# Changing a nanobody against a Levilactobacillus helix-turn-helix protein

Target sequence: MELAEIIGENLRVLMAVKQVTVSKVHQETNISRSTLATIKSGEFKMIQTRILETLANYFEVTVSQLVTPFKEEK

Starting nanobody: QVQLVESGGGLVQAGGSLKVSCAASGRLFSRYSMAWFRQAPGKEREFVSGITYDGSTDYADSVKGRFTISRDNTKNTVSLQMDSLKPEDTAVYYCAARFLSTTPLSLAEKYDYWGQGTQVTVSS

This is the structural model for those sequences.
């Protein structure tokens, strides 16, 4: 799985776990909705390190966790 | 969406033992860090013990050596074995869960899901 796909899937999982929408994340982090949608899709070729740090801080995970699959047991 | 249900509370004499358990429903239990908090009447909720998703444990000083936290990821449960119970351990015990952990387990405001609590009463 490519890195962008991992980050996108993890963002989707974190949003579900924390029960937040793109609008809520945008409101709280100031990351644009279009950027969040692109990251959430997993179909991007680059991402600013500051965006990774901002998302990690918001969801209270480490950057290492954000770039490592949250593997589901089944 | 995780639902937590505590069980195993009851009345026990000082010096006795009791085990409380927390059953979790929902996906990704193995990725949740879990904790027990307790609240006695008229007091603030306080941290008792926690266990991270990867198995590291922490205990409040007042319970170290007497309480043991454990988890079973196949049954989606976390348990607290309480030995050498004292009247001051009397409280409602709450199970709490958070997805992954990057901060101390003792910070109640960091937990996203809470159970309804189970009463533990220790008579002298």
């Amino acid at each position: 799985m490519e890195l962008a796909e991992i980050i996108g899937e993890n963002l989707r999982v974190l949003m579900a776990v924390k029960q937040v929408t793109v609008s809520k994340v945008h409101q709280e982090t100031n990351i644009s909705r279009s950027t969040l949608a692109t990251i959430k899709s997993g179909e991007f070729k680059m991402i600013q390190t500051r965006i990774l740090e901002t998302l990690a801080n918001y969801f209270e995970v480490t950057v290492s966790q954000l770039v490592t699959p949250f593997k589901e047991e089944k | 969406q995780v639902q937590l249900v505590e069980s195993g509370g009851g009345l026990v004499q000082a010096g006795g033992s009791l085990k409380v358990s927390c059953a979790a429903s929902g996906r990704l239990f193995s990725r949740y860090s879990m904790a027990w908090f307790r609240q006695a009447p008229g007091k603030e909720r306080e941290f008792v013990s926690g266990i991270t998703y990867d198995g590291s444990t922490d205990y409040a000083d007042s319970v170290k050596g007497r309480f043991t936290i454990s988890r079973d990821n196949t049954k989606n449960t976390v348990s607290l074995q309480m030995d050498s119970l004292k009247p001051e351990d009397t409280a409602v015990y709450y199970c709490a869960a958070r997805f992954l952990s990057t901060t101390p387990l003792s910070l109640a405001e960091k937990y996203d899901y809470w159970g309804q609590g189970t009463q533990v009463t220790v008579s002298s």

Residues are numbered sequentially along each chain, not by an antibody scheme. Nothing here was measured: all structures and outcomes are computed predictions.

The site combines a helical stretch of the target (Val13 to Lys18), the segment from Glu60 to Gln65, and the tail from Phe70 onward. At the start, the binder's CDR3 makes most of the contacts. Its Phe99 and Leu100 cover hydrophobic side chains, Lys110 and Asp112 pair with target Glu60 and Lys18, and Tyr113 hydrogen-bonds to the backbone of target Val17. From CDR2, Tyr53 hydrogen-bonds to target Gln65.

Each trial modifies the best design so far, called the parent.

## Trial 1: R31Q and T102N

The binder carrying R31Q and T102N is predicted to outperform the parent. Thr102 has no stable contact, whereas Asn102 hydrogen-bonds to the backbone of target Glu60 and rests against Val61. Binder position 31, in CDR1, only grazes the target's tail either way. The new hydrogen bond may explain the gain, though neither change is tested alone. Both are kept.

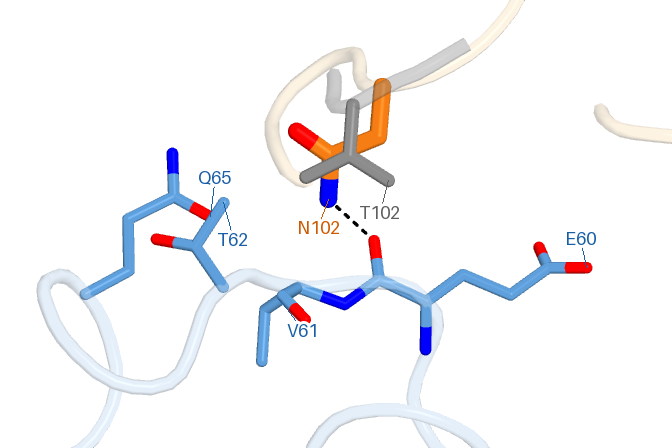
T102N (old side chain gray, new orange) with target Glu60, Val61, Thr62 and Gln65 (blue). Each close-up shows one of several predicted models, with close polar atoms joined by dashes; some don't hold up in repeat predictions, and the text doesn't count them.

## Trial 2: S30N and F99S

Predicted binding of the S30N, F99S variant is severely impaired, and the model cannot place it reliably. The parent's Ser30 hydrogen-bonds to the backbone of target Lys71 and Glu73, while its Phe99 covers target Leu14, Val17 and Phe70. A small, polar serine would leave that greasy patch exposed, but either change could be responsible.

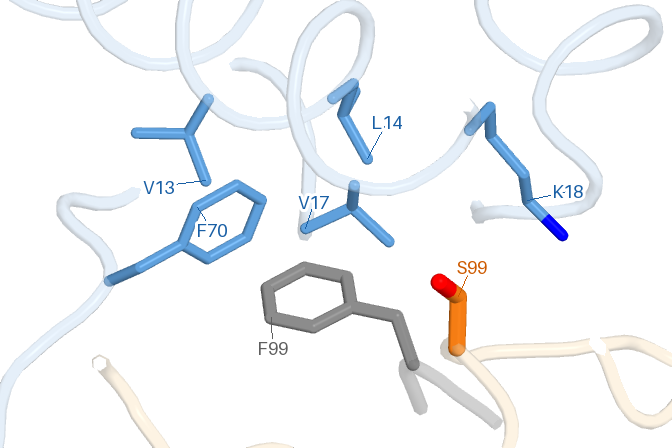
F99S, overlaid on the parent's pose, with target Val13, Leu14, Val17 and Phe70.

## Trial 3: F99Y

The computed effect of F99Y is strongly unfavorable, with no dependable binding pose. Tyrosine adds only a hydroxyl to the binder's ring, which suggests that target Leu14, Val17 and Phe70 offer that polar group no room or no partner.

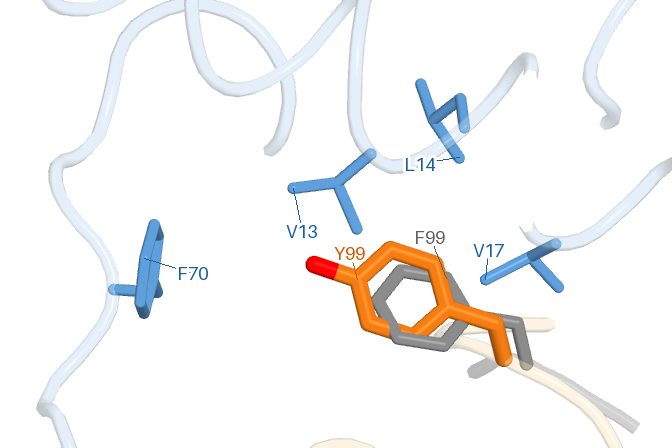
F99Y with target Val13, Leu14, Val17 and Phe70.

## Trial 4: Q31N and A108E

Q31N with A108E appears to improve binding in the model. Gln31 only brushes the tail, but the shorter Asn31 lies against target Lys71 and hydrogen-bonds to its backbone, plausibly because its amide is better placed. Binder Phe29 gains a backbone hydrogen bond to target Glu73, although binder residues 28, 30 and 100 lose some packing. Position 108 has no lasting contact before or after. Both changes carry forward.

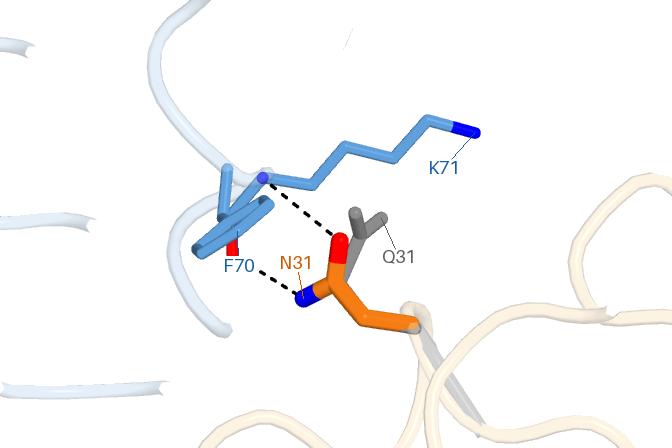
Q31N with target Phe70 and Lys71.

## Trial 5: F99I

With F99I, the binder roughly matches the parent in predicted binding. Isoleucine gives up target Val13 but still covers Leu14, Val17 and Phe70, so an aromatic ring seems unnecessary. Elsewhere, packing increases while binder Asn102 and Tyr113 lose hydrogen bonds. The parent stays.

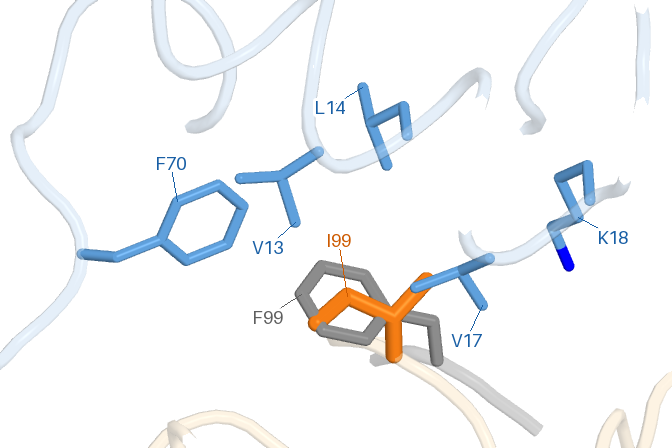
F99I with target Val13, Leu14, Val17 and Phe70.

## Trial 6: S30R, N31V and N102S

Modelled binding drops sharply with S30R, N31V and N102S, and no convincing pose emerges. The binder loses the amides that hydrogen-bond to target Lys71 (Asn31) and to Glu60 and Gln65 (Asn102). Arginine also adds bulk where Ser30 skims the target's tail. Any of these could matter.

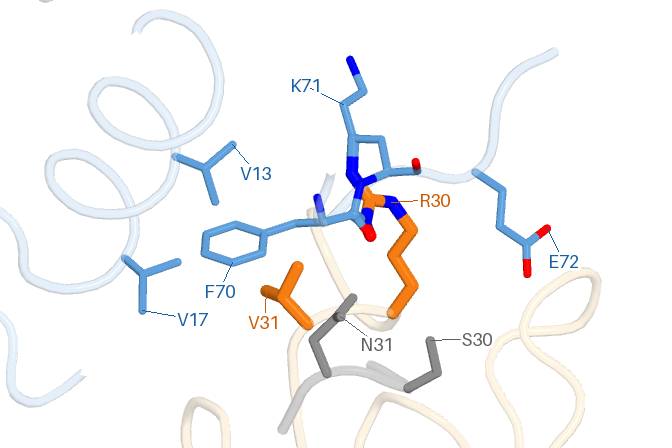
N31V and S30R with target Phe70, Lys71 and Glu72.

## Trial 7: D54E, F99I and S101G

The predicted effect of D54E, F99I and S101G is favorable. Ile99 packs as in trial 5, but binder Asn102 now retains its bond to target Gln65. Since F99I alone is neutral, the gain probably involves the other changes. Neither makes a persistent contact, so the reason is unclear, though glycine may help CDR3 settle. All three are kept.

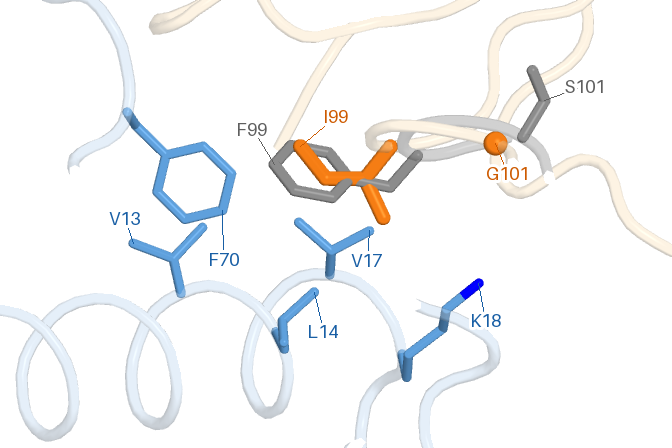
F99I and S101G with target Leu14, Val17 and Phe70.

## Trial 8: L100F and D112E

L100F with D112E appears to leave modelled binding about the same. Phe100 meets target Val61, Gln65 and Phe70, as leucine does, and Glu112 preserves the salt bridge to target Lys18. Binder Leu28 gains tail contacts while Ile99 loses target Phe70. Both changes conserve the chemistry, and neither is adopted here.

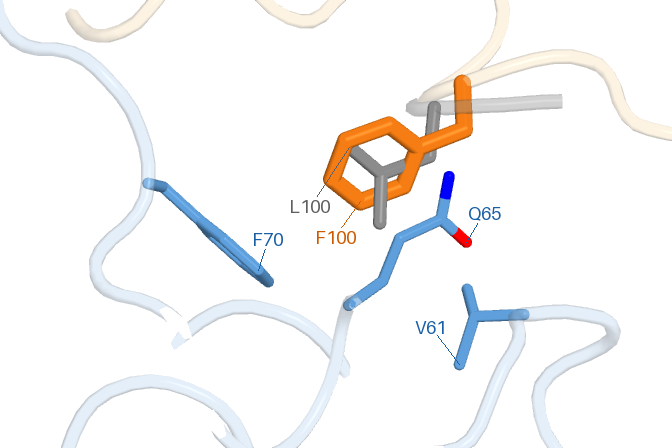
L100F with target Val61, Gln65 and Phe70.

## Trial 9: L28S and S30G

Carrying L28S and S30G, the binder is predicted to fall far short of the parent and has no trustworthy pose. The parent's Leu28 lies against target Val13 and Phe70, and its Ser30 hydrogen-bonds to target Glu73. Removing both a hydrophobic side chain and a hydroxyl probably loosens CDR1's hold.

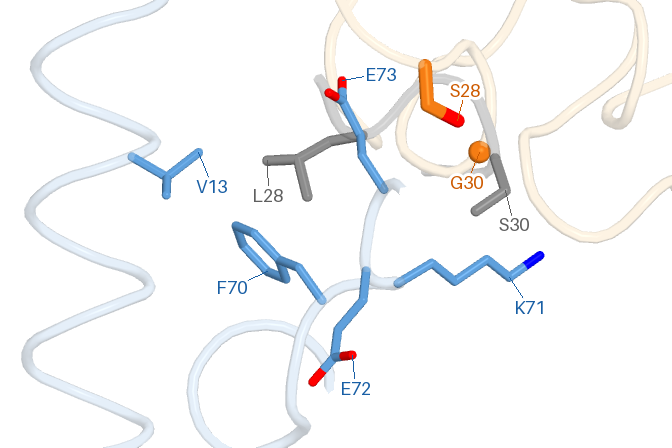
L28S and S30G with target Val13, Phe70 and Glu73.

## Trial 10: R98I and L100F

Predicted binding improves in the R98I, L100F variant. Phe100 keeps leucine's three partners, and Ile98 lightly touches target Lys18, whereas Arg98 has no regular contact. Binder Asn102 regains its bond to the backbone of target Glu60, while Tyr113 loses packing on target Val17. Removing a positive charge near that lysine may help, but the changes are not separated. Both enter the parent.

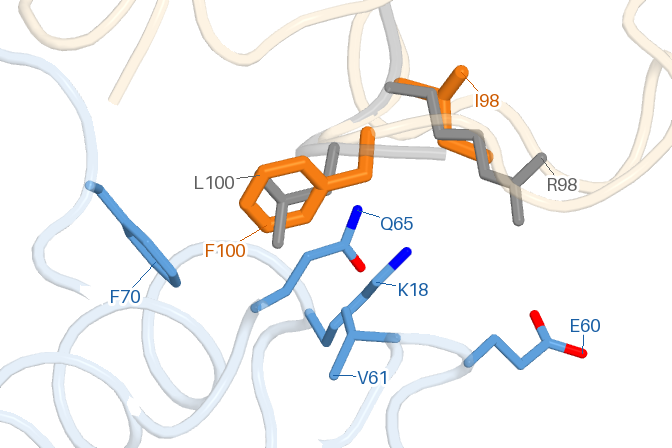
L100F and R98I with target Lys18, Val61, Gln65 and Phe70.

## Trial 11: E109R

E109R has a favorable computed effect and is kept. Neither side chain at this CDR3 position holds a contact with the target, so the contacts do not explain the gain. Longer-range electrostatics or a shift in the loop are possibilities.

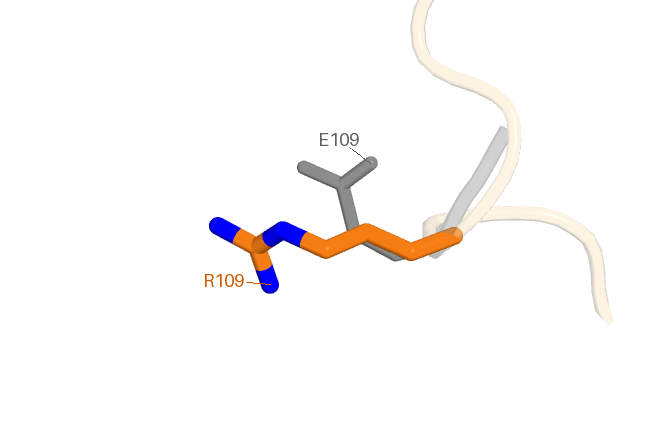
E109R, with no target residue close enough to draw.

## Trial 12: F100L and S106D

F100L with S106D appears to impair predicted binding. Leucine touches the same target residues as Phe100, and binder position 106 stays out of steady contact, but binder Lys110 loses its salt bridge to target Glu60. The new aspartate might compete for that lysine, or leucine might fill the site less well. The parent is retained.

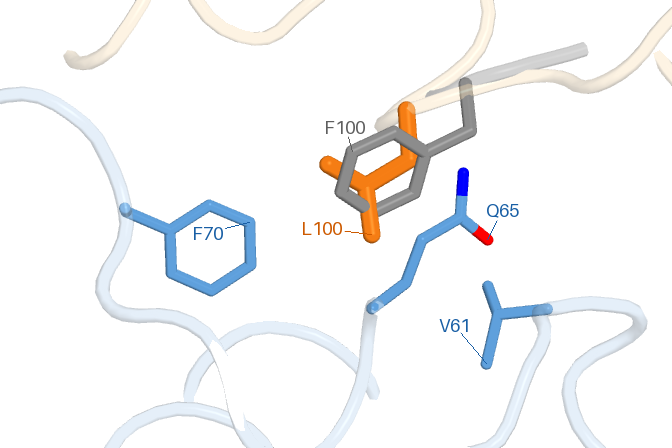
F100L with target Val61, Gln65 and Phe70.

## Trial 13: L28H and Y113V

The L28H, Y113V binder is predicted to do much worse than the parent, and its placement is uncertain. Histidine brings polarity where Leu28 meets target Val13 and Phe70, and valine may be too short to replace Tyr113 against target Val17. Either could be costly.

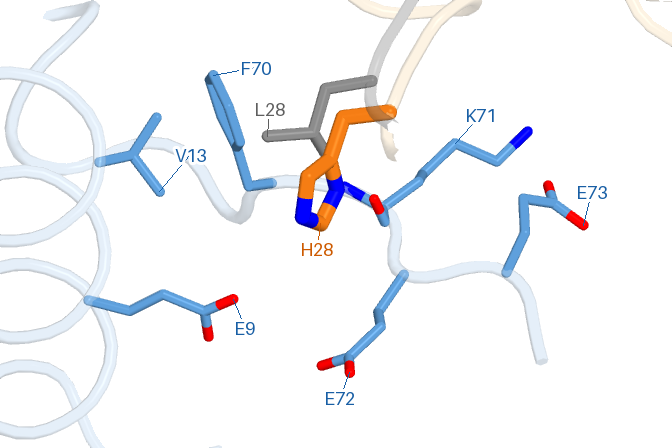
L28H with target Val13, Phe70 and Glu73.

## Trial 14: R27Y and Y113E

Computed binding is badly impaired by R27Y and Y113E, with no credible pose. Tyrosine cannot reproduce Arg27's salt bridge to target Glu72, and glutamate puts a charge where Tyr113 covers target Val17. Their separate costs are unknown.

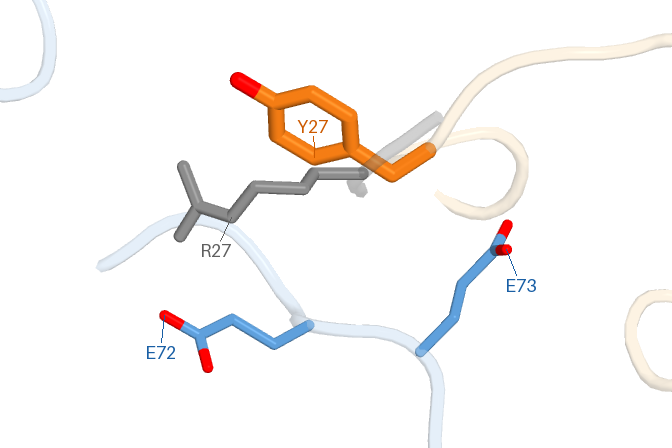
R27Y with target Glu72 and Glu73.

## Trial 15: F29N and F100H

The modelled effect of F29N and F100H is highly unfavorable, leaving the pose unresolved. The parent's Phe29 sits against target Glu73, and its Phe100 against target Val61, Gln65 and Phe70. Both rings give way to smaller, more polar side chains, which probably pack less well.

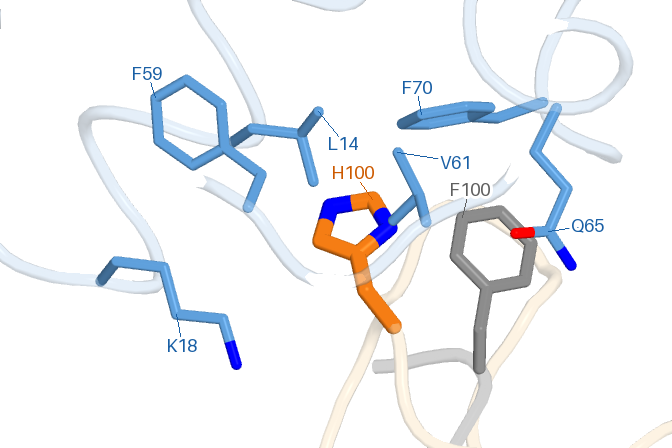
F100H, overlaid on the parent's pose, with target Val61, Gln65 and Phe70.

## Trial 16: N31L, F100H and N102G

N31L, F100H and N102G together appear to weaken predicted binding greatly, again without a reliable pose. As in trial 6, the binder loses the amides that reach target Lys71, Glu60 and Gln65. Histidine also faces hydrophobic target Val61 and Phe70, so no single cause stands out.

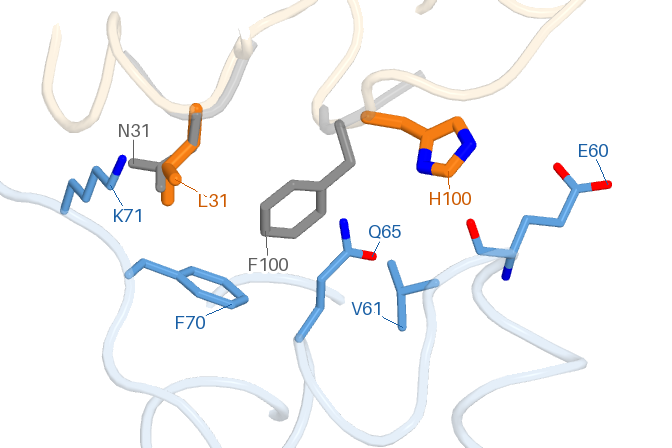
F100H and N31L, overlaid on the parent's pose, with target Val61, Gln65, Phe70 and Lys71.

## The best design

The best design comes from trial 11: QVQLVESGGGLVQAGGSLKVSCAASGRLFSNYSMAWFRQAPGKEREFVSGITYEGSTDYADSVKGRFTISRDNTKNTVSLQMDSLKPEDTAVYYCAAIIFGNTPLSLERKYDYWGQGTQVTVSS

It carries R31N, D54E, R98I, F99I, L100F, S101G, T102N, A108E and E109R. It is predicted to bind far better than the starting nanobody, with a confidently modelled interface.

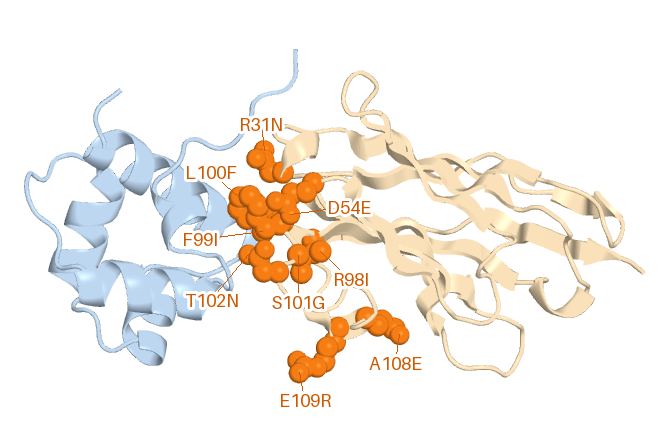
The final complex, with the target pale blue, the binder pale orange and changed side chains as orange spheres.

## What this target wants

The predictions favor a hydrophobic center: isoleucine or phenylalanine at binder position 99 against target Leu14 and Val17, and phenylalanine, or perhaps leucine, at 100 against target Val61 and Phe70. Binder Leu28 and Tyr113 extend this cover over target Val13 and Val17.

Around that center, they favor polar partners. Binder Asn31 and Asn102 reach the target backbone at Lys71 and Glu60, and binder Asn102 and Tyr53 bond to target Gln65. Binder Arg27, Lys110 and an acidic residue at 112 pair with target Glu72, Glu60 and Lys18, respectively. Arginine is also preferred to glutamate at binder position 109, despite making no steady contact.

The clearest thing to avoid is tyrosine at binder position 99. More polar residues at 28, 29, 99 or 100, replacement of Arg27, Ser30 or Tyr113, and loss of the two asparagines also accompany large predicted losses, although only in combination with other changes.